The target is a bacterial protein annotated as "RNA signal recognition particle 4.5S RNA", possibly a single domain of it.

Target sequence: MYIQGFLLAVPEDKKAAYAEVAMRAGHKFREYGVTEIVEAWEDDVQDGKVTDFRMATKAEAGEKIVFSWMIWPDKATAEAAHAKMEGDPFWDMDAMPFDGVRMMWGGFTPLVTMGRD

Starting antibody Fv, numbered sequentially along each chain: VH: DVQLQESGPSLVKPSQTLSLTCSVTGDSVSSRVWSWIRKFPGNRLEYMGYVLNTGNTGYNPSLKSRISITRDTSKNQYYLDLNSVTTEDTATYYCANVYRNYWGQGTLVTVSA VL: DIVLTQSPATLSVTPGNSVSLSCRASQSVYDFLHWYQQKSHESPRLLIKYATTLHSGIPSRFSGSGSGTDFTLSINSVETEDFGMYFCQQDFTEIITFGGGTKLEIK

Backbone model:
């Protein structure tokens, strides 16, 4: 199991546009072999003294936090998917509904796992 | 405003190479996906292939060994080469970016002895 | 290699009547299905993107529906300028494919 995480700020009036792009991207990632995708929209994001989700993303007024992850069967599949993205003309999309420069992402190996119930 | 214009021969002999140029204005050849599409006399459309903003290409399997798509970023042009043509390659050829709805006017190429 | 099958091949209609054109995909393309009109000696004109979204500048008498494998283009109250070829096109796969087309002609 290999995990890719994403954290970004999306203008609230772009929520529907983000969901449409995320859905189409999700179908492509399913073809590339992803096992789970979650795109989570801010509900109750707490303010911190030293840091918080809003500070980390440099969220601007009117933006909401999106916390997302993809679970792959293994790192090799995730790396192969990245190569497939570079060869897929679908990703020649204009006008992302968020500022991609402020998006952060990374890959993670599981430390502890428990099942969904 | 983005404009695409096909240019090249209107007549090509069988067994020769069909070579077409697409001139792009209003956008960069190096920052987009660019494609060739053809329409046969019976109104059938066929996607021939593409070149990515990275320079990587993808070709329709039906044309695999005969097709080459290249670009020249200094001229802001991209090209189609189709080798070993037959009369079945007679078609109107379009340059396009289908994802952004950019289409050239099309150029009819007849393959005839 | 996703095959798009359009039916009928030809559709004769009196102006003012409504019509529906069918496109069936050999496997799911989700909503990655688009509709074009093409008149003689013209480039394809995008009508509907992502199965249901009307393209900017297209008259509201055009509409699209469906998802997965079965898609429909509807034209409410056909006008004389609507006669021509109609194509569906999928871009879910790396190599785009088109349907065989439906010819809309005057009855």

Every structure and outcome here comes from prediction, and none has been measured.

The first mutant changes heavy asparagine 56 to isoleucine, heavy asparagine 97 to valine and light tyrosine 30 to glutamate. In the parent, meaning the best design so far, heavy Asn56 has no stable contact, heavy Asn97 hydrogen-bonds to target Asp92, and light Tyr30 rests against target His27. The predicted effect is strongly negative, and the parent stays. The mutant cannot be placed reliably on the target. Valine's side chain cannot hydrogen-bond and glutamate has no ring to offer the histidine, so either loss could contribute.

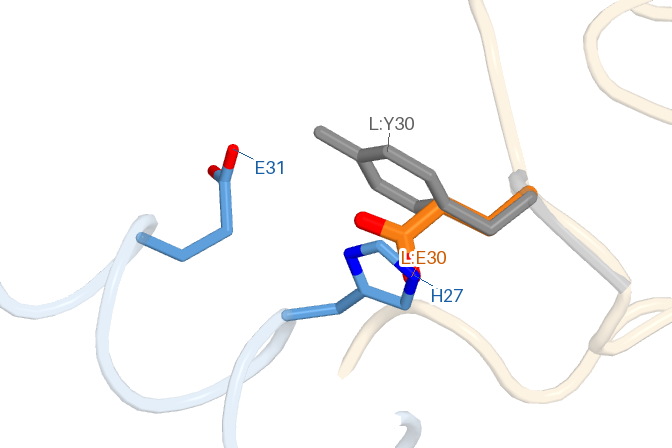
Light tyrosine 30 to glutamate near target His27 and Glu31, with old side chains gray, new ones orange and target residues blue. In every panel, a dashed line is a polar contact in that particular model; the text follows the consensus of the predictions, so the two can differ.

The next mutant takes heavy leucine 52 to phenylalanine, heavy asparagine 56 to phenylalanine and light aspartate 31 to arginine. Heavy Leu52 lies against target Gly87 and Pro89, heavy Asn56 is free, and light Asp31 forms a salt bridge with target Arg24. Here the predicted effect is negative by a wide margin, with no dependable binding position. An arginine facing Arg24 probably turns attraction into repulsion, and the new rings may crowd the target's loop.

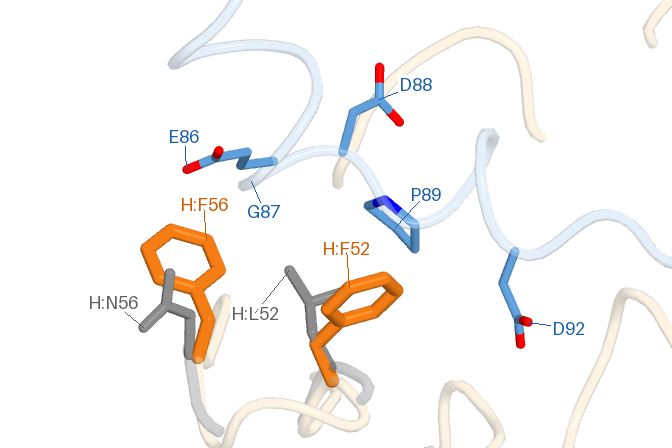
Heavy leucine 52 and asparagine 56, each changed to phenylalanine, beside target Glu86 through Pro89 and Asp92.

Heavy asparagine 97 to tyrosine comes with light phenylalanine 92 to glutamate and light glutamate 94 to tryptophan. Heavy Asn97 bonds to target Asp92, and light Glu94 touches target Pro89. Light Phe92 covers target His27, Lys28 and Glu31, with a backbone hydrogen bond to Lys28. Together they have a large negative predicted effect, and no clear complex emerges. One plausible cost is replacing a broad ring with an acid next to target Glu31.

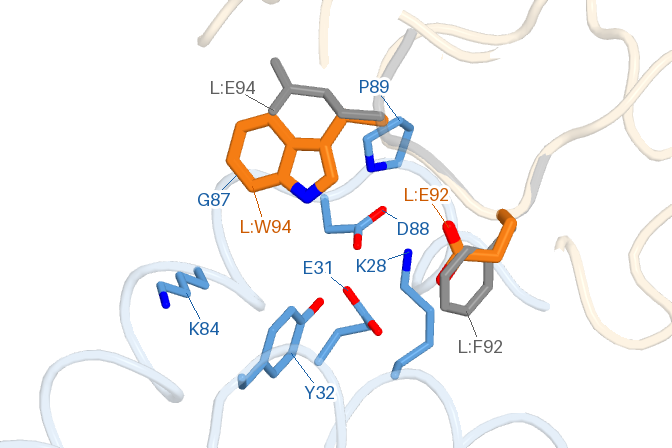
Light glutamate 94 to tryptophan and phenylalanine 92 to glutamate, with target residues including Lys28, Glu31 and Pro89.

Now light phenylalanine 32 goes to isoleucine and light glutamate 94 to glycine. The phenylalanine sits among target Arg24, His27, Lys28 and Phe90, while the glutamate meets target Pro89. The predicted effect is sharply negative. The mutant's placement is uncertain, so its contacts cannot explain the result. Glycine removes the side chain next to the proline and may loosen the loop, but the two changes cannot be separated.

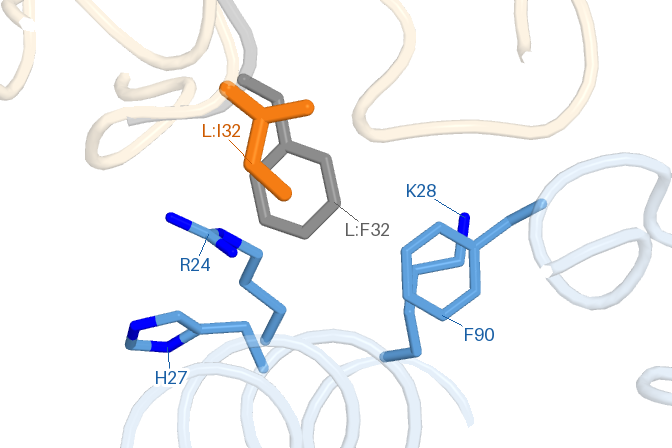
Light phenylalanine 32 to isoleucine among target Arg24, His27, Lys28 and Phe90.

Another mutant pairs heavy arginine 100 to histidine with light phenylalanine 32 to glutamate. Heavy Arg100 makes a salt bridge to target Asp92, and light Phe32 lies between the target's Arg24 helix and Phe90. This pair's predicted effect is heavily negative, leaving no credible pose. Histidine is shorter than arginine and mostly neutral, so the bridge is probably lost. Glutamate may also be costly to bury against target Phe90, even with basic residues nearby.

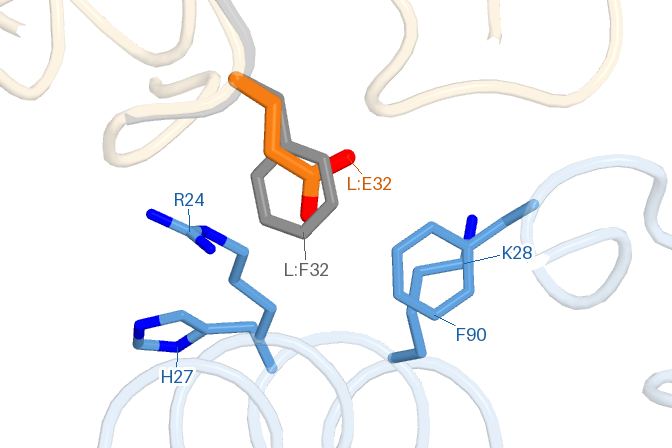
Light phenylalanine 32 to glutamate, shown with target Arg24, His27, Lys28 and Phe90.

Heavy arginine 100 to serine is then combined with light tyrosine 50 to lysine. The arginine pairs with target Asp92, and the tyrosine lies along target Arg24. A strongly negative predicted effect follows, and the antibody finds no settled position. Serine lacks the charge and reach for a salt bridge, while lysine probably brings like charges together at target Arg24.

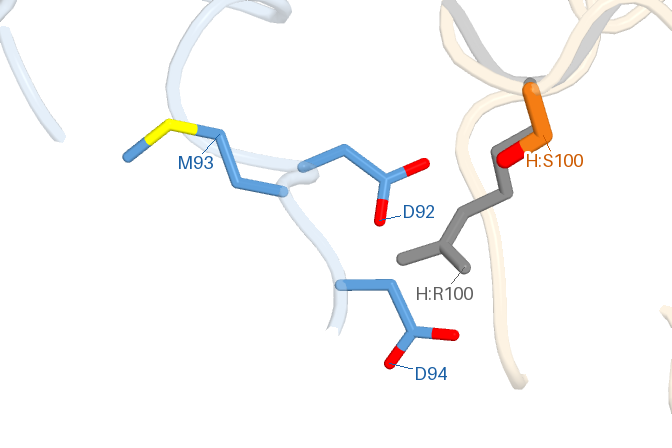
Heavy arginine 100 to serine near target Asp92, Met93 and Asp94.

The following mutant changes heavy tyrosine 50 to glutamate and heavy tyrosine 99 to phenylalanine. Heavy Tyr50 hydrogen-bonds to the backbone of target Gly87 and touches Pro89, and heavy Tyr99 presses against target Pro89 and Phe90. The predicted effect is negative and large, with no trustworthy complex. Aromatic rings pack well on proline, and glutamate replaces one with a charge beside an already acidic loop. That seems the harsher change, although the hydroxyl of heavy Tyr99 may matter too.

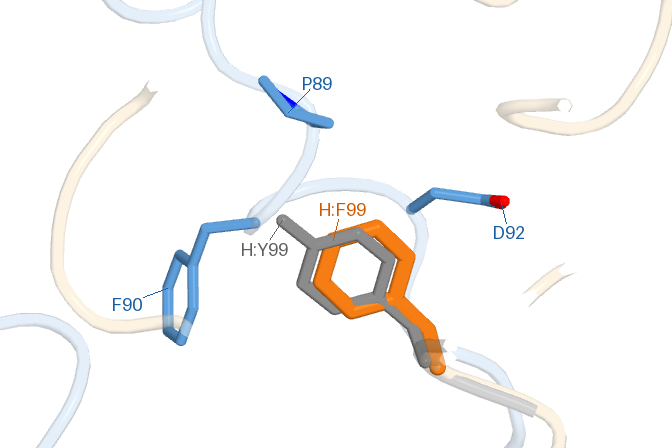
Heavy tyrosine 99 to phenylalanine beside target Pro89, Phe90 and Asp92.

Next come heavy asparagine 97 to isoleucine and light phenylalanine 92 to glycine. The asparagine bonds to target Asp92, and the ring spans target His27, Lys28 and Glu31. For this mutant the predicted effect is severely negative, and its pose is unresolved. Glycine gives up all of the ring's packing, and isoleucine offers the aspartate no polar partner. Either could account for the loss.

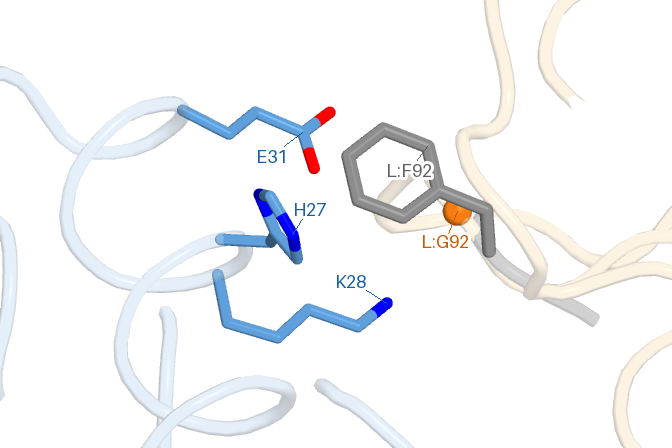
Light phenylalanine 92 to glycine, with target His27, Lys28 and Glu31.

In the light chain, tyrosine 30 goes to threonine, aspartate 31 to tyrosine and tyrosine 50 to glutamine. Light Tyr30 contacts target His27, while light Asp31 and Tyr50 meet target Arg24 through charge and packing respectively. The combined predicted effect is strongly negative. No reliable pose is found, perhaps because Arg24 loses its countercharge and its neighboring ring at once.

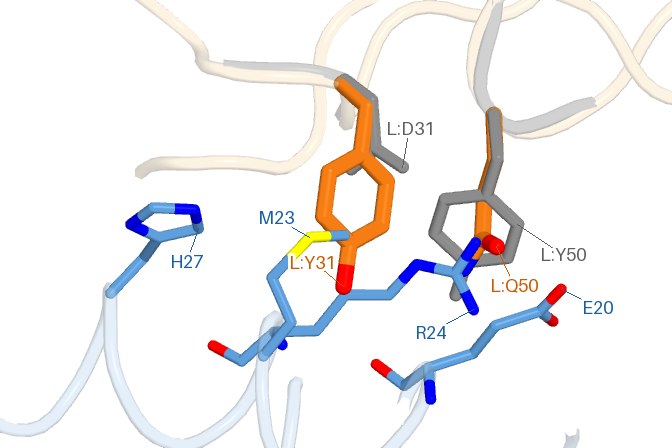
Light aspartate 31 to tyrosine and tyrosine 50 to glutamine near target Glu20, Met23, Arg24 and His27.

Heavy valine 33 to asparagine joins light tyrosine 30 to threonine and light aspartate 31 to tryptophan. Heavy Val33 touches target Pro89 and Asp92, with a backbone hydrogen bond to the latter. Light Tyr30 meets target His27, and light Asp31 pairs with target Arg24. Their predicted effect is deeply negative, and the binding position is undefined. Tryptophan cannot replace the salt bridge, and the smaller threonine and polar asparagine may both weaken packing.

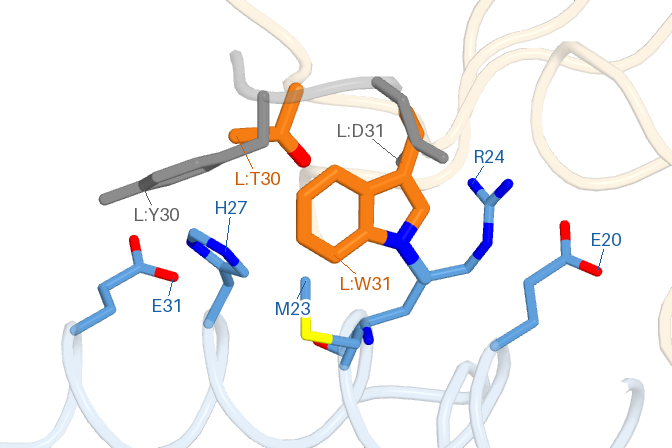
Light aspartate 31 to tryptophan and tyrosine 30 to threonine, with target residues including Arg24, His27 and Glu31.

Light phenylalanine 92 to tryptophan is paired with light glutamate 94 to lysine. The phenylalanine covers target His27, Lys28 and Glu31, and the glutamate touches target Pro89. The predicted effect is strongly positive, and this mutant becomes the parent. Light Trp92 keeps the same partners and the backbone bond to target Lys28. Light Lys94 still meets target Pro89, and heavy Arg32 now contacts target Asp92. The larger ring probably covers the helix more fully, and lysine may suit the acidic surroundings of Pro89, though neither change is tested alone.

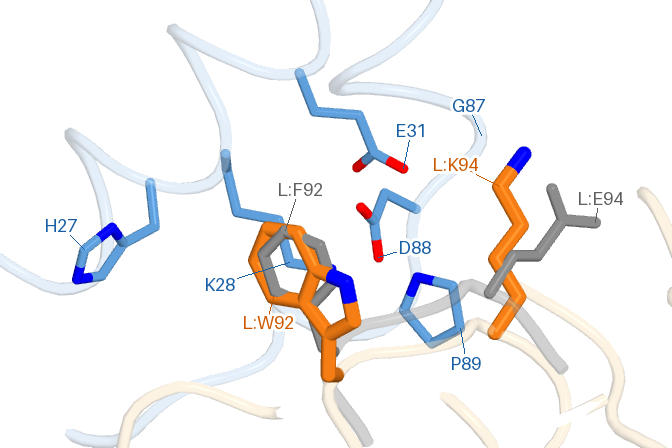
Light phenylalanine 92 to tryptophan and glutamate 94 to lysine, with target His27, Lys28, Glu31 and Gly87 through Pro89.

On this parent, light tyrosine 30 changes to serine and light aspartate 31 to glutamate. Their old partners are target His27 and Arg24 respectively. The predicted effect proves strongly negative, so neither is kept. Light Ser30 only grazes His27, and light Glu31 hydrogen-bonds to that histidine instead of pairing with Arg24. Keeping the charge does not keep the salt bridge here, which suggests that side-chain length or the neighboring ring helps position it.

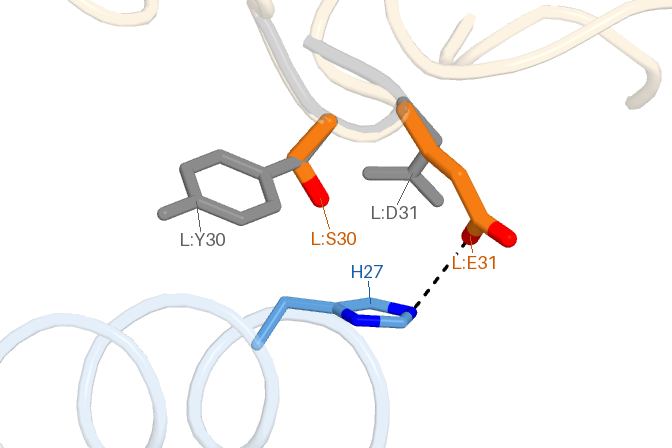
Light aspartate 31 to glutamate and tyrosine 30 to serine beside target His27.

Heavy leucine 52 to asparagine is tried with light threonine 53 to methionine. The leucine lies on target Gly87 and Pro89, and the threonine has no lasting contact. The mutant has a large negative predicted effect and no convincing pose, so the parent stands. Asparagine is close to leucine in size but polar, and probably packs less well on this stretch. The methionine's part is unknown.

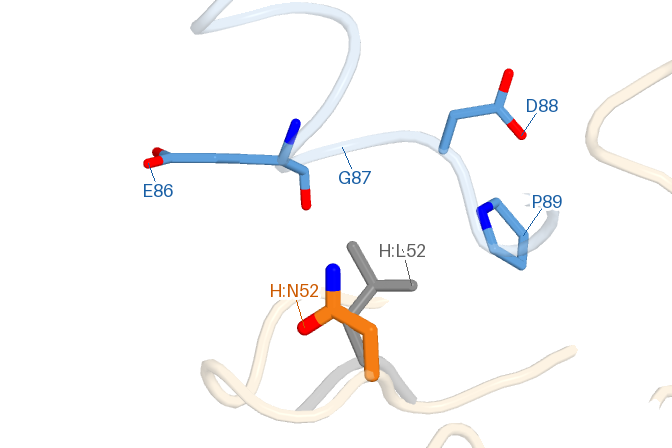
Heavy leucine 52 to asparagine against target Glu86, Gly87, Asp88 and Pro89.

A further mutant takes heavy threonine 54 to asparagine, light phenylalanine 32 to valine and light aspartate 91 to serine. Heavy Thr54 has no steady partner, light Phe32 contacts target Arg24, His27, Lys28 and Phe90, and light Asp91 brushes target Lys28. The predicted effect is clearly positive, and all three changes pass into the new parent.

Heavy Asn54 hydrogen-bonds to the backbone of target Glu86. Light Val32 retains target Arg24 and Phe90, and light Ser91 just reaches Phe90. Light Trp92 gains packing on target Phe90 and a hydrogen bond to Glu31. Heavy Tyr99 picks up target Asp92, while heavy Arg32 loses it. The smaller valine may let the tryptophan settle in, an opportunity absent from the earlier isoleucine mutant, but the gain belongs to the set.

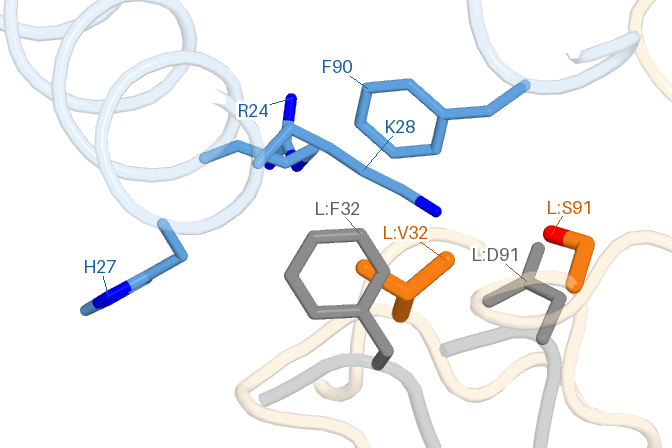
Light phenylalanine 32 to valine and aspartate 91 to serine among target Arg24, His27, Lys28 and Phe90.

Light aspartate 31 then goes to leucine and light tyrosine 50 to valine. Both old residues engage target Arg24, one by a salt bridge and the other by packing. The predicted effect is negative, and substantially so, leaving the parent in place. Light Leu31 only skims target Met23. Light Val50 still touches Arg24, but light Val32 no longer does. Hydrophobic contact alone appears to be a poor substitute for an acid and a ring around this arginine.

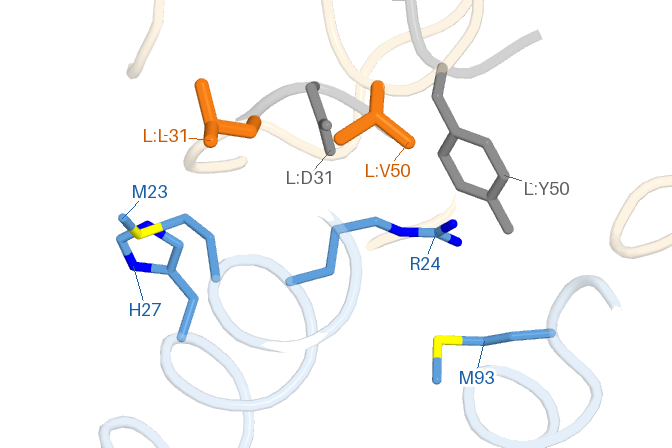
Light tyrosine 50 to valine and aspartate 31 to leucine, with target Met23, Arg24, His27 and Met93.

The best design therefore carries heavy Asn54 and light Val32, Ser91, Trp92 and Lys94. Its modelled interface is confident, and its predicted binding is far better than that of the starting antibody.

Final sequence: VH: DVQLQESGPSLVKPSQTLSLTCSVTGDSVSSRVWSWIRKFPGNRLEYMGYVLNNGNTGYNPSLKSRISITRDTSKNQYYLDLNSVTTEDTATYYCANVYRNYWGQGTLVTVSA VL: DIVLTQSPATLSVTPGNSVSLSCRASQSVYDVLHWYQQKSHESPRLLIKYATTLHSGIPSRFSGSGSGTDFTLSINSVETEDFGMYFCQQSWTKIITFGGGTKLEIK

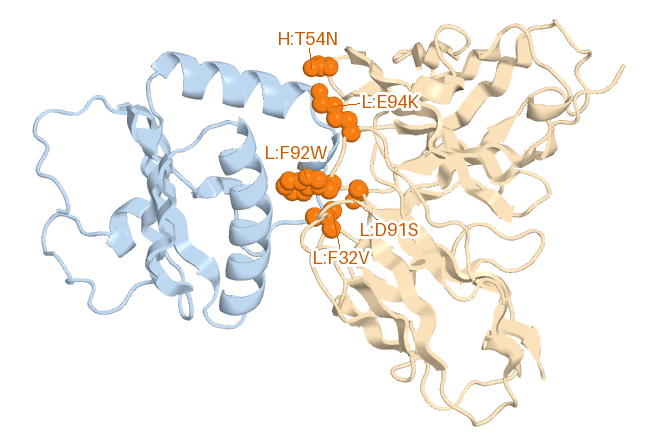
The final complex, with the target pale blue, the antibody pale orange and the side chains that differ from the start as orange spheres.

On the target's helix, the predictions favor a short acid at light 31 and a ring at light 50 for Arg24, with tyrosine at light 30 for His27. They favor a large aromatic at light 92, where tryptophan spans target His27, Lys28, Glu31 and Phe90. Alongside that tryptophan and light Ser91, a small hydrophobic residue suffices at light 32.

Around target Pro89, the predictions favor packing from heavy Val33, Tyr50, Leu52 and Tyr99, with heavy Asn54 reaching the backbone of target Glu86. The acidic residues nearby suit polar and basic partners. Heavy Asn97 and Arg100 hold target Asp92, light Lys94 lies against target Asp88, and the unchanged framework residue light Lys49 forms a salt bridge with target Asp94.

The predictions disfavor positive charge facing target Arg24, acids in place of the contacting rings, glycine at light 92 or 94, and replacing light Asp31, heavy Asn97 or heavy Arg100. Because every mutant combines changes, these preferences are inferred from patterns, and they are firmest where several different replacements fare alike.